User: The target is purine nucleoside phosphoramidase from Orientia.

Target sequence: MSIVTKSLSYDRNNVFAKILRNELSANIVYKDNKILAFHDINPIASTHILVIPNGEYIDYCDFLSKASSDDICHYFSTINSMVKQFKLDQSGFKLVTHNGKGGGQEIPHFHTHIISNQKIESN

Starting antibody Fv, numbered sequentially along each chain: VH: EVQLQQSGPELVKPGASVKMSCKASGYDFTFFGMHWNKQSHGKSLEWIGYIYPGFGSTGYNHKFKGKATLTVDKSSSTAYMDVRTLTSEDSAVYYCGREYLGALRYWGQGTTLTVSS VL: DVLMTQTPLSLPVSLGDQASISCRSSQTLQFYNGNDLLEWYLQKPGQSPKLLIYKASNRASGVPDRFSGSGSGTDFTLKISRVEAEDLGVYYCFQGTYFPLTFGGGTKLEIK

Backbone model:
């Protein structure tokens, strides 16, 4: 019985929630009814995109436990579309999710980083 | 070199529409957003909106919803802005700008629109 | 919408003077991870705007070190340590934190 596992409630005041509500700006790459993707304002590489579901999921485990199979499939299929649009499938990329305090998660809204070591545009 | 080349000046009658262009070169057009700004004569700038060329995602200043429409042609690396139902208040210089680290690092030279009866 | 208020509206100077331009926002511009998404642009007569400062204090590439930005939250300042003729024009602050993105009203830097 999994009832001994503590659950945190979703904090609607987190930065990604505010971006989803259009309270805070973002350099939006992709948006639909289920997903928002935008450039990280402090990139660590020439391509650094954050992908979030619109739904209120705290972390990876919360997303996988609560989201529908269709929503999970759409989330990762959309990441694949973005990777292809930016030709990262040719040059290579990382998908990174920091989960929980021990994984270095800073924002309690499930998100995936798309990171490519492509040379940063110099112009 | 990153360059944004805008279409030439426009003189149009009230009630008409105009479509102006911003041709980008020197970078991957689909990777960065393109922003549009309006500057009426002798006044400050107003942000109109952005378009992200990769997937055509847009966001508009509520003041320009229904007035301006942003599109792109990826094959020619060109962004477009259509301004409809023109009035004298639409007379301005319109700038495209490409973002860099969340800022408009590169600007076009501007397109002057004059709406005259 | 976030109101960006610049002072002064006009700043007459002699060449070689220090100049200081203020920008105040109606809401805090502090964004994710402590960034203030505040930018400064210079528009010279007959030209498009040019980025000088981003994230409140970072000079854009190619901008002389006599330009510096400072401030946080709602109060921001652009300083020019020694004004040169090429610095004349209208300075705009700009906030990138909240949609719609908004510019200040401008400060005209001109010769006395």
């Amino acid at each position: 019985m999994s009832i001994v596992t503590k659950s945190l409630s979703y904090d609607r005041n987190n930065v990604f929630a505010k971006i989803l509500r259009n309270e805070l700006s973002a350099n939006i790459v992709y948006k639909d009814n289920k997903i928002l993707a935008f450039h990280d304002i402090n990139p660590i590489a020439s391509t650094h995109i954050l992908v979030i579901p619109n739904g209120e999921y705290i972390d990876y485990c919360d997303f996988l436990s609560k989201a529908s199979s269709d929503d999970i499939c759409h989330y990762f299929s959309t990441i694949n579309s973005m990777v292809k649009q930016f030709k990262l499938d040719q040059s290579g990329f990382k998908l990174v999710t920091h989960n929980g305090k021990g994984g270095g998660q800073e924002i309690p809204h499930f998100h995936t980083h798309i990171i490519s070591n492509q040379k940063i545009e110099s112009n | 070199e990153v360059q944004l080349q805008q279409s030439g000046p426009e003189l149009v009658k009230p009630g008409a529409s105009v479509k102006m262009s911003c041709k980008a070169s020197g970078y991957d057009f689909t990777f960065f957003g393109m922003h549009w700004n309006k500057q009426s004569h002798g006044k400050s700038l107003e942000w109109i909106g952005y378009i992200y060329p990769g997937f055509g995602s847009t966001g508009y200043n509520h003041k320009f919803k229904g007035k301006a429409t942003l599109t792109v042609d990826k094959s020619s690396s060109t962004a477009y802005m259509d301004v409809r139902t023109l009035t004298s208040e639409d007379s301005a210089v319109y700038y495209c700008g490409r973002e860099y680290l969340g800022a408009l690092r590169y600007w076009g030279q501007g397109t002057t629109l004059t709406v005259s009866s | 919408d976030v109101l960006m208020t610049q002072t002064p509206l006009s700043l007459p100077v002699s060449l070689g003077d220090q100049a200081s331009i203020s920008c105040r926002s109606s809401q805090t511009l502090q964004f994710y991870n402590g960034n203030d998404l505040l930018e400064w642009y210079l528009q010279k007569p007959g030209q498009s705007p040019k980025l000088l400062i981003y994230k409140a204090s970072n000079r854009a590439s190619g901008v002389p070190d006599r330009f510096s930005g400072s401030g946080s939250g709602t109060d921001f300042t652009l300083k020019i340590s020694r004004v040169e003729a090429e610095d004349l024009g209208v300075y705009y602050c700009f906030q990138g934190t909240y949609f719609p993105l908004t510019f200040g009203g401008g400060t005209k830097l001109e010769i006395k």

Model: Every structure and every effect of a swap described here comes from computational prediction rather than measurement.

User: For the first step, is VH Y27E/VH F55M/VL K55P favourable or unfavourable for binding?

Model: It is predicted to be strongly unfavourable, so the starting design remains the incumbent. Originally, VH Phe55 rests against target Tyr30, Met82 and Gln85, VL Lys55 hydrogen-bonds to target Asn42 and the Ile41 backbone, and VH Tyr27 has no lasting contact. Proline cannot donate lysine's hydrogen bonds, but the variant has no reliable pose and no single swap can be blamed.

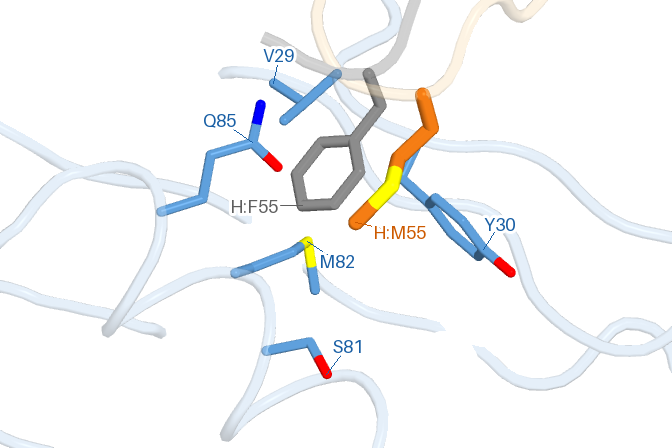
VH F55M beside target Tyr30, Met82 and Gln85, with the old side chain gray, the new one orange and target residues blue. These views use one predicted model apiece and draw its polar contacts as dashes; only those that persist from model to model count as bonds in the text.

User: Is complex formation favoured or disfavoured by VH G54D?

Model: Heavily disfavoured, in the prediction, and the incumbent stays. VH Gly54 only grazes target Gln85, yet with aspartate the antibody cannot be placed confidently. So faint a contact explains little; this CDR-H2 position may need glycine's small size or backbone freedom.

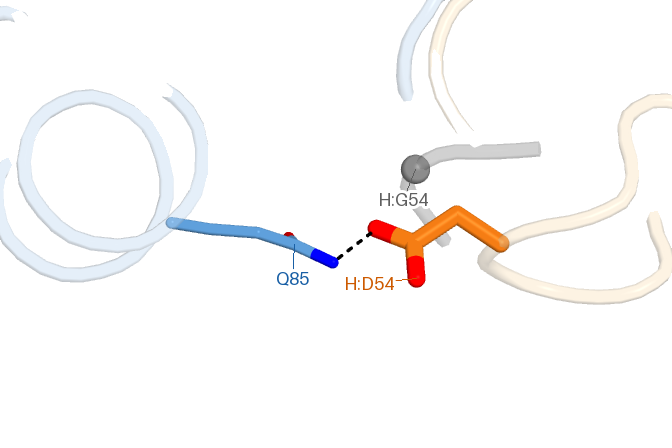
VH G54D beside target Gln85.

User: Predict the effect of VL Y98V on complex formation.

Model: Formation is predicted to be disfavoured, so the swap is dropped. VL Tyr98 in CDR-L3 lies against target Leu24, whereas valine merely brushes target Glu23 and Ser25. The shorter side chain probably cannot cover the leucine, and a new contact between VH Tyr100 and target Asn123 does not compensate.

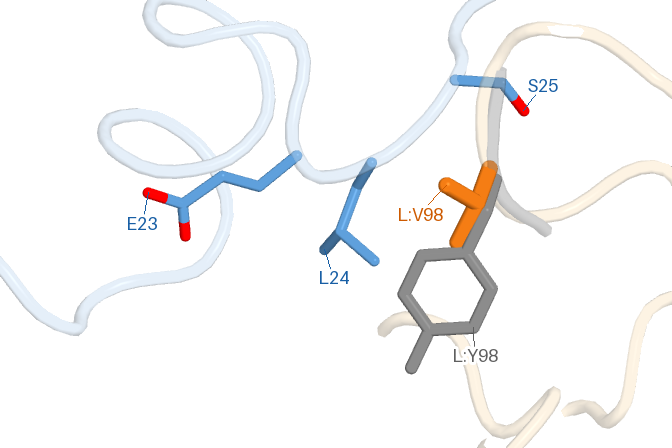
VL Y98V with target Glu23, Leu24 and Ser25.

User: Does VH F32D/VH Y50L/VL G96P strengthen the antibody's hold on the target?

Model: No, predicted binding gets much weaker, and none of these is kept. In the incumbent, VH Phe32 meets target Glu121, VH Tyr50 covers target Ile28, and the VL Gly96 backbone hydrogen-bonds to target Ser25. The variant has no dependable pose. Losing two rings or putting an acid near a glutamate could hurt, as could stiffening CDR-L3.

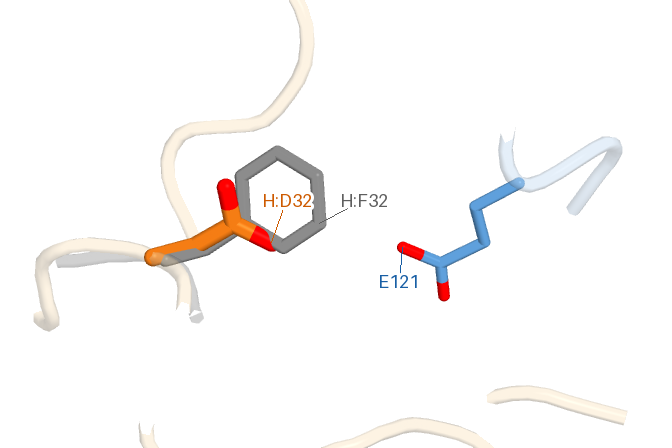
VH F32D near target Glu121, with the variant overlaid on the incumbent's pose.

User: Is binding preserved, improved or reduced by VH F55M alone?

Model: Reduced, according to the prediction, so phenylalanine stays. Its ring in CDR-H2 spans target Tyr30, Met82 and Gln85, while methionine retains only Tyr30. A broad, rigid ring seems better than a flexible chain at bridging the target's strand and helix here.

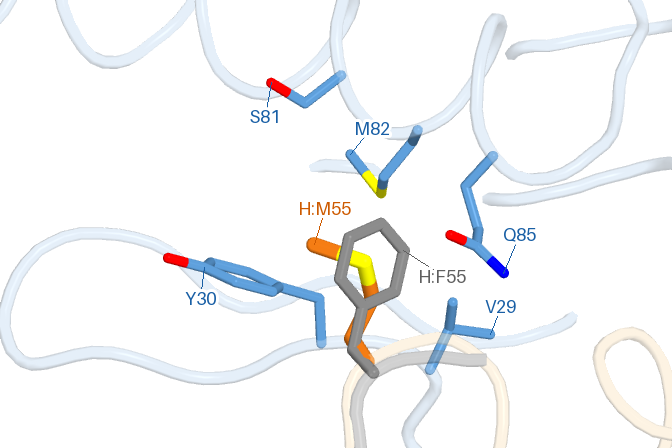
VH F55M among target Val29, Tyr30, Met82 and Gln85.

User: How does VH F55S/VL F31L/VL Y32I alter recognition of the target?

Model: Predicted recognition worsens sharply, and the incumbent stands. Besides the VH Phe55 ring, this step removes two in CDR-L1: VL Phe31, which touches target Leu24 and Ile41, and VL Tyr32, which touches target Val15. No trustworthy pose emerges, plausibly because the smaller side chains together cover too little nonpolar surface.

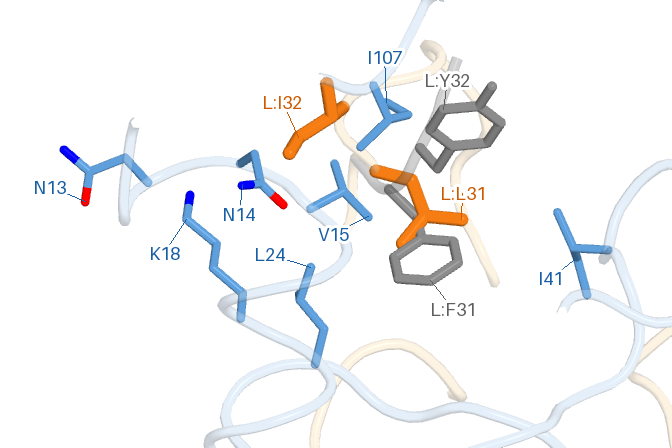
VL F31L/Y32I overlaid on the incumbent's pose, near target Val15, Leu24, Ile41 and Ile107.

User: Is VL T97I favourable or unfavourable for binding?

Model: It is computed to be very unfavourable and is discarded. VL Thr97 hydrogen-bonds to target Ser25 through its backbone, and with isoleucine the complex becomes uncertain. Isoleucine has the same backbone groups, so the contacts do not explain this, though its extra bulk might disturb the loop.

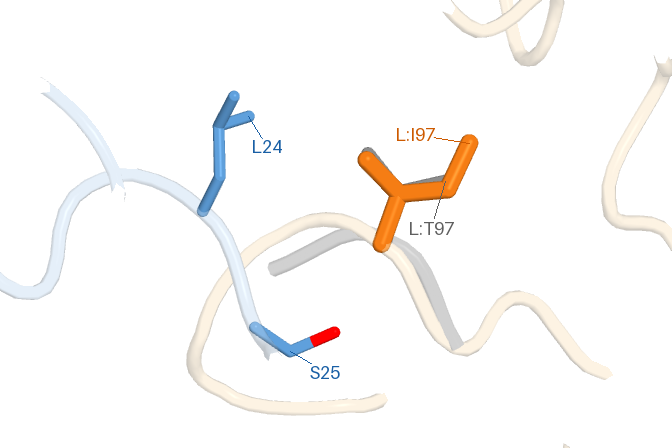
VL T97I beside target Leu24 and Ser25.

User: Does VH G54P/VL F31V/VL Y98P favour or disfavour complex formation?

Model: It greatly disfavours the modelled complex, leaving the incumbent in place. Beforehand, VH Gly54 skims target Gln85, VL Phe31 contacts target Leu24 and Ile41, and VL Tyr98 shares that leucine. Afterwards there is no convincing placement. Two prolines may distort the loops, and both rings around target Leu24 are gone.

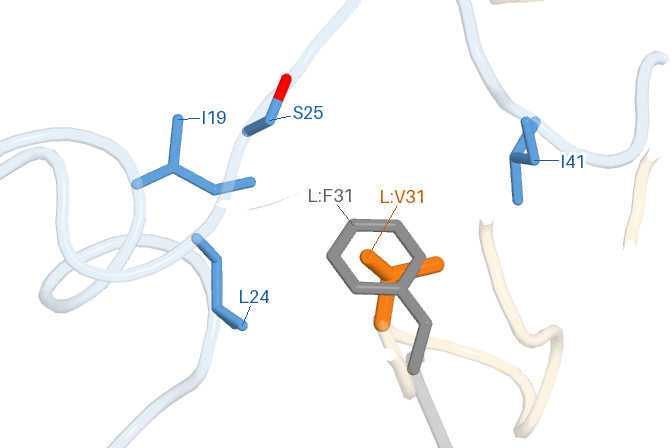
VL F31V with target Ile19, Leu24, Ser25 and Ile41.

User: What is the prediction for complex formation with VL Y98N?

Model: Formation is predicted to be strongly disfavoured, so VL Tyr98 stays against target Leu24. Asparagine gives no reliable pose and costs more than valine does. That order suggests a need for nonpolar surface, which a ring supplies well, valine partly and a small amide poorly.

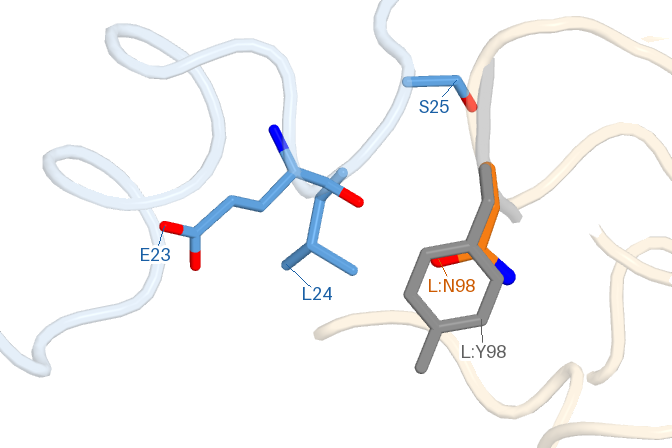
VL Y98N near target Glu23, Leu24 and Ser25.

User: Does VL G96I strengthen the hold on the target?

Model: Yes, predicted binding strengthens, and this becomes the incumbent. VL residue 96 keeps its backbone hydrogen bond to target Ser25, with no target contact from the new side chain. Elsewhere, VH Asp28 gains a salt bridge to target Lys87, and the VH Thr30 backbone bonds to target Gln85. VH Phe31 leaves target His39 and Thr47 for Lys87. Isoleucine may therefore act indirectly, shaping CDR-L3 and adjusting how the Fv sits.

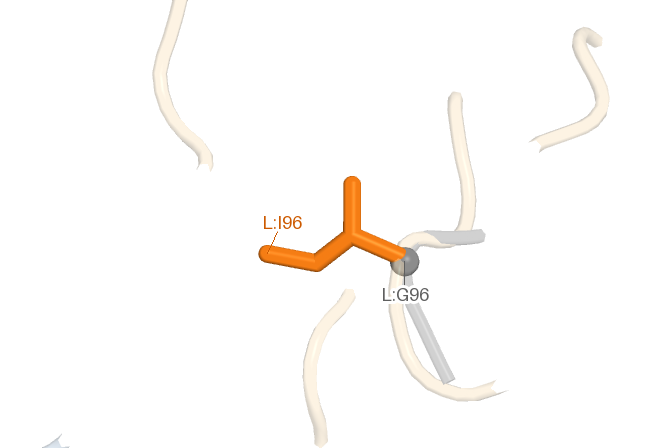
VL G96I, with no target residue near enough to be drawn.

User: Is binding preserved, improved or reduced after VH F31L/VL K55R/VL S61G?

Model: It is expected to be greatly reduced, so the incumbent carries only VL G96I. There, VH Phe31 leans on target Phe86 and Lys87, VL Lys55 hydrogen-bonds to target Ile41 and Asn42, and VL Ser61 pairs backbones with target Asn123. The variant's placement is unresolved. Arginine keeps the charge but changes the bonding geometry, and glycine may loosen CDR-L2, though the three effects cannot be separated.

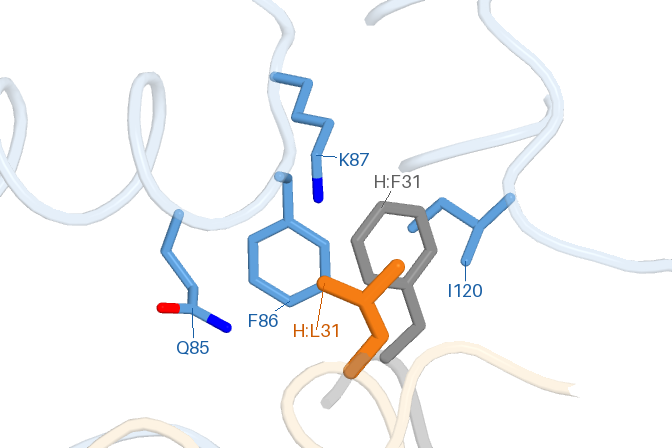
VH F31L with target Gln85, Phe86, Lys87 and Ile120.

User: How does recognition change with VH S57D/Y100R/L101F?

Model: It becomes far worse in the prediction, and all three are dropped. In the incumbent, VH Ser57 hydrogen-bonds to the backbone of target Val29, VH Tyr100 lies along target Glu121, and VH Leu101 meets target Pro43. The variant finds no dependable pose. Offering arginine to a glutamate is not enough here, perhaps because the swaps disrupt the existing bond and fit.

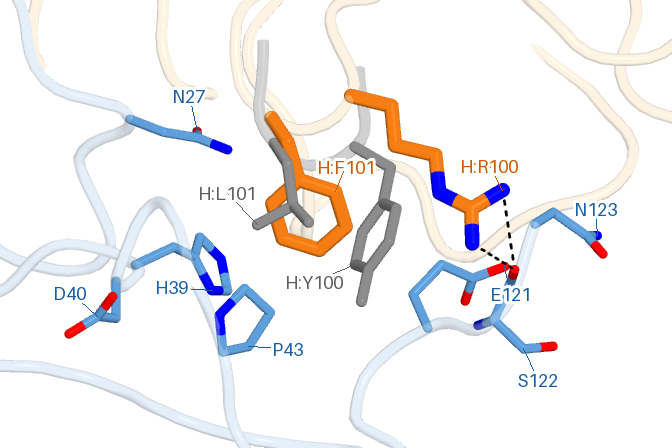
VH Y100R/L101F near target Asn27, Pro43, Glu121 and Asn123.

User: State whether VH S57T/VL F31Y/VL T97L is favourable or unfavourable for binding.

Model: Favourable, by the prediction, and all three join the incumbent. VH Thr57 preserves the bond to the target Val29 backbone. VL Tyr31 keeps target Ile41 and trades Leu24 for Val15, while VL Leu97 picks up target Leu24 and retains the backbone bonds to Ser25. Fuller coverage of this hydrophobic patch may outweigh the contacts that VH Phe32, Arg98 and Tyr100 lose with target Glu121, including a salt bridge. The credit belongs to the set.

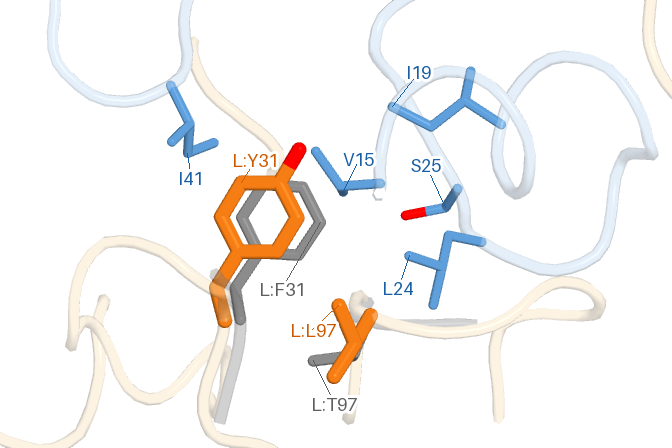
VL F31Y/T97L with target Val15, Leu24, Ser25 and Ile41.

User: Is complex formation favoured or disfavoured by VH F31I/VH E99L/VL F99Y?

Model: Disfavoured, as modelled, so the incumbent holds. VH Ile31 keeps target Phe86 but loses Lys87, and VH Leu99 touches target Asn27 without glutamate's hydrogen bond. VL Tyr99 extends from target Ser25 to Asn22 and Leu24 and bonds to the Ala26 backbone, while VH Arg98 regains its salt bridge with target Glu121. Added contacts evidently do not guarantee a better design.

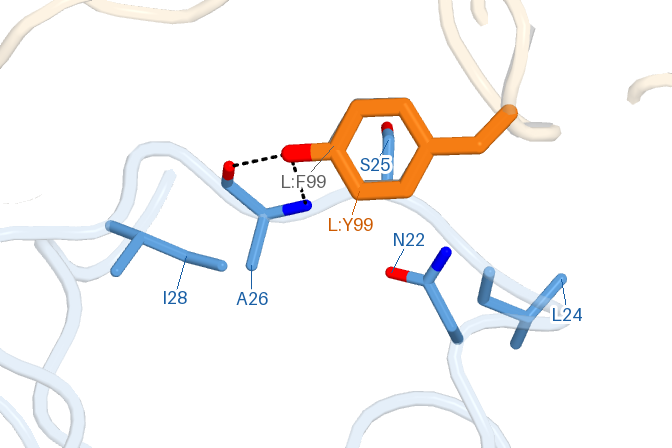
VL F99Y among target Asn22, Leu24, Ser25 and Ala26.

User: Predict how VH T30L/VL Y32G/VL L97I affects complex formation.

Model: Formation is predicted to be severely disfavoured, and nothing carries forward. In the incumbent, VH Thr30 bonds to target Gln85 through both backbone and side chain, VL Tyr32 covers target Val15 and Ile107, and VL Leu97 engages target Leu24 and Ser25. No credible pose remains. The missing hydroxyl, the missing ring and the altered branching could each contribute.

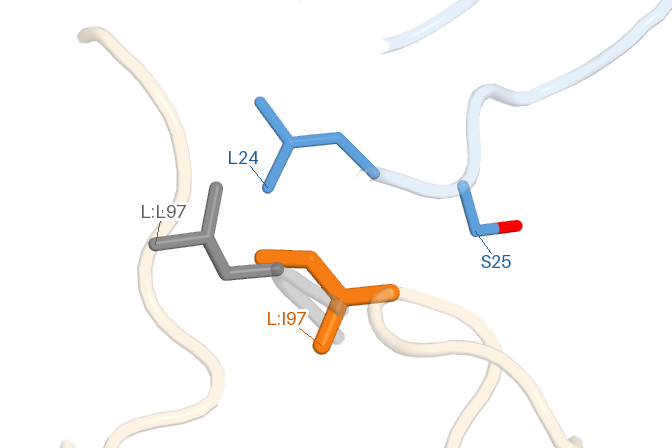
VL L97I beside target Leu24 and Ser25.

User: Does VH E99F/VL Y54T/VL L97I tighten the hold on the target?

Model: No, computed binding is much weaker, and the incumbent is unchanged. VH Phe99 touches target Asn27 without the hydrogen bond, and the framework swap to VL Thr54 gives up target Asn123. VH Arg105 also loses that asparagine, and VL Leu37 replaces VH Leu101 against target Ile41. VL Ile97 keeps leucine's contacts, so the losses at the asparagines look relevant, although every step with Ile97 fares badly.

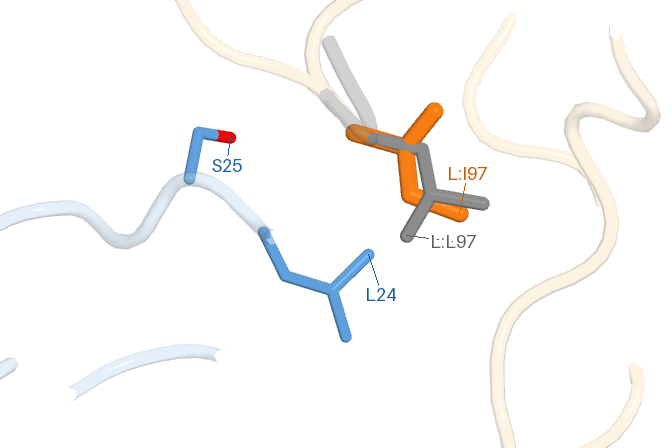
VL L97I with target Leu24 and Ser25.

User: Is binding preserved, improved or reduced following VH F31I/VH E99L/VL L101Q?

Model: Improved, in the prediction, making this the incumbent. Again VH Ile31 keeps only target Phe86, and VH Leu99 meets target Asn27 without a hydrogen bond. VL Gln101, like the leucine it replaces, hardly reaches target Ser25. VH Tyr52 gains packing and a hydrogen bond with target Gln85, and VH Tyr100 returns to target Glu121. Lost are the VH Thr30 side-chain bond to target Gln85, the VH Leu101 contact with target Ile41 and the VL Ile96 bond to target Ser25.

The same VH pair loses when combined with VL F99Y, so the difference lies in adding VL Gln101, keeping VL Phe99, or both.

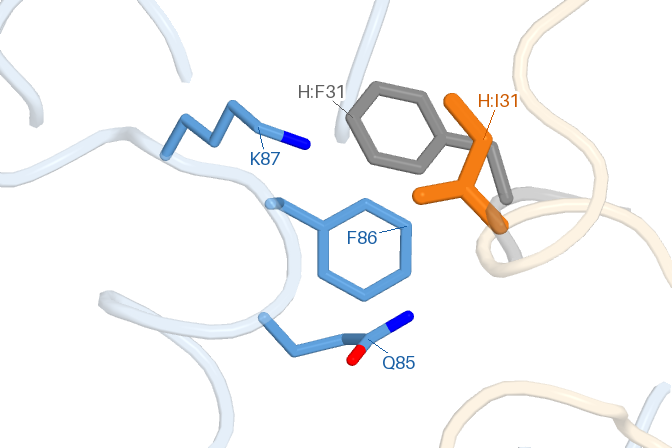
VH F31I near target Gln85, Phe86 and Lys87.

User: Which design is best overall?

Model: This incumbent, which is predicted to bind far better than the starting design. It carries VH F31I/S57T/E99L and VL F31Y/G96I/T97L/L101Q.

Its sequence: VH: EVQLQQSGPELVKPGASVKMSCKASGYDFTIFGMHWNKQSHGKSLEWIGYIYPGFGTTGYNHKFKGKATLTVDKSSSTAYMDVRTLTSEDSAVYYCGRLYLGALRYWGQGTTLTVSS VL: DVLMTQTPLSLPVSLGDQASISCRSSQTLQYYNGNDLLEWYLQKPGQSPKLLIYKASNRASGVPDRFSGSGSGTDFTLKISRVEAEDLGVYYCFQILYFPQTFGGGTKLEIK

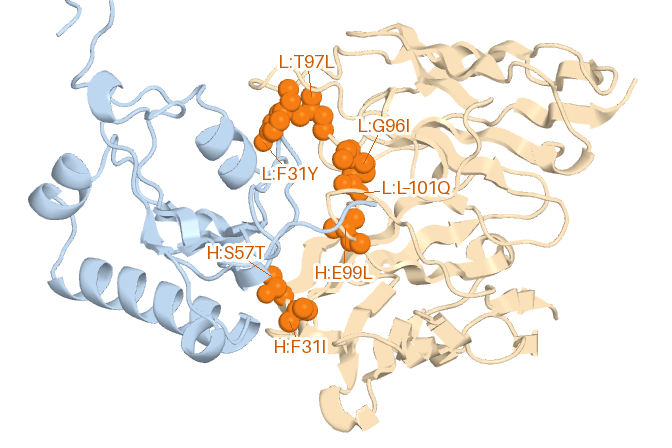
The whole final complex, with the target pale blue, the antibody pale orange and side chains that differ from the start as orange spheres.

User: What does this target want from a binder?

Model: The predictions favour aromatic and nonpolar cover on two patches. Target Val15, Leu24, Ile41 and Ile107 are covered by VL Tyr31, Tyr32, Leu97 and Tyr98. Target Ile28 to Tyr30, Met82 and Gln85 take the rings of VH Tyr50, Tyr52 and Phe55. Single swaps support the rings at VH 55 and VL 98 most directly.

Polar contacts surround these patches: the CDR-L3 backbone with target Ser25, VL Lys55 with target Ile41 and Asn42, VH Thr57 with target Val29, VH Asp28 with target Lys87, and VH Arg105 and VL Ser61 with target Asn123. Isoleucine is favoured over glycine at VL 96, apparently as loop support, while the other retained swaps are supported only in combination.

The predictions argue against aspartate at VH 54, methionine at VH 55, isoleucine at VL 97, and valine or asparagine at VL 98. They also disfavour combinations that put proline into contact loops or strip several aromatic rings at once.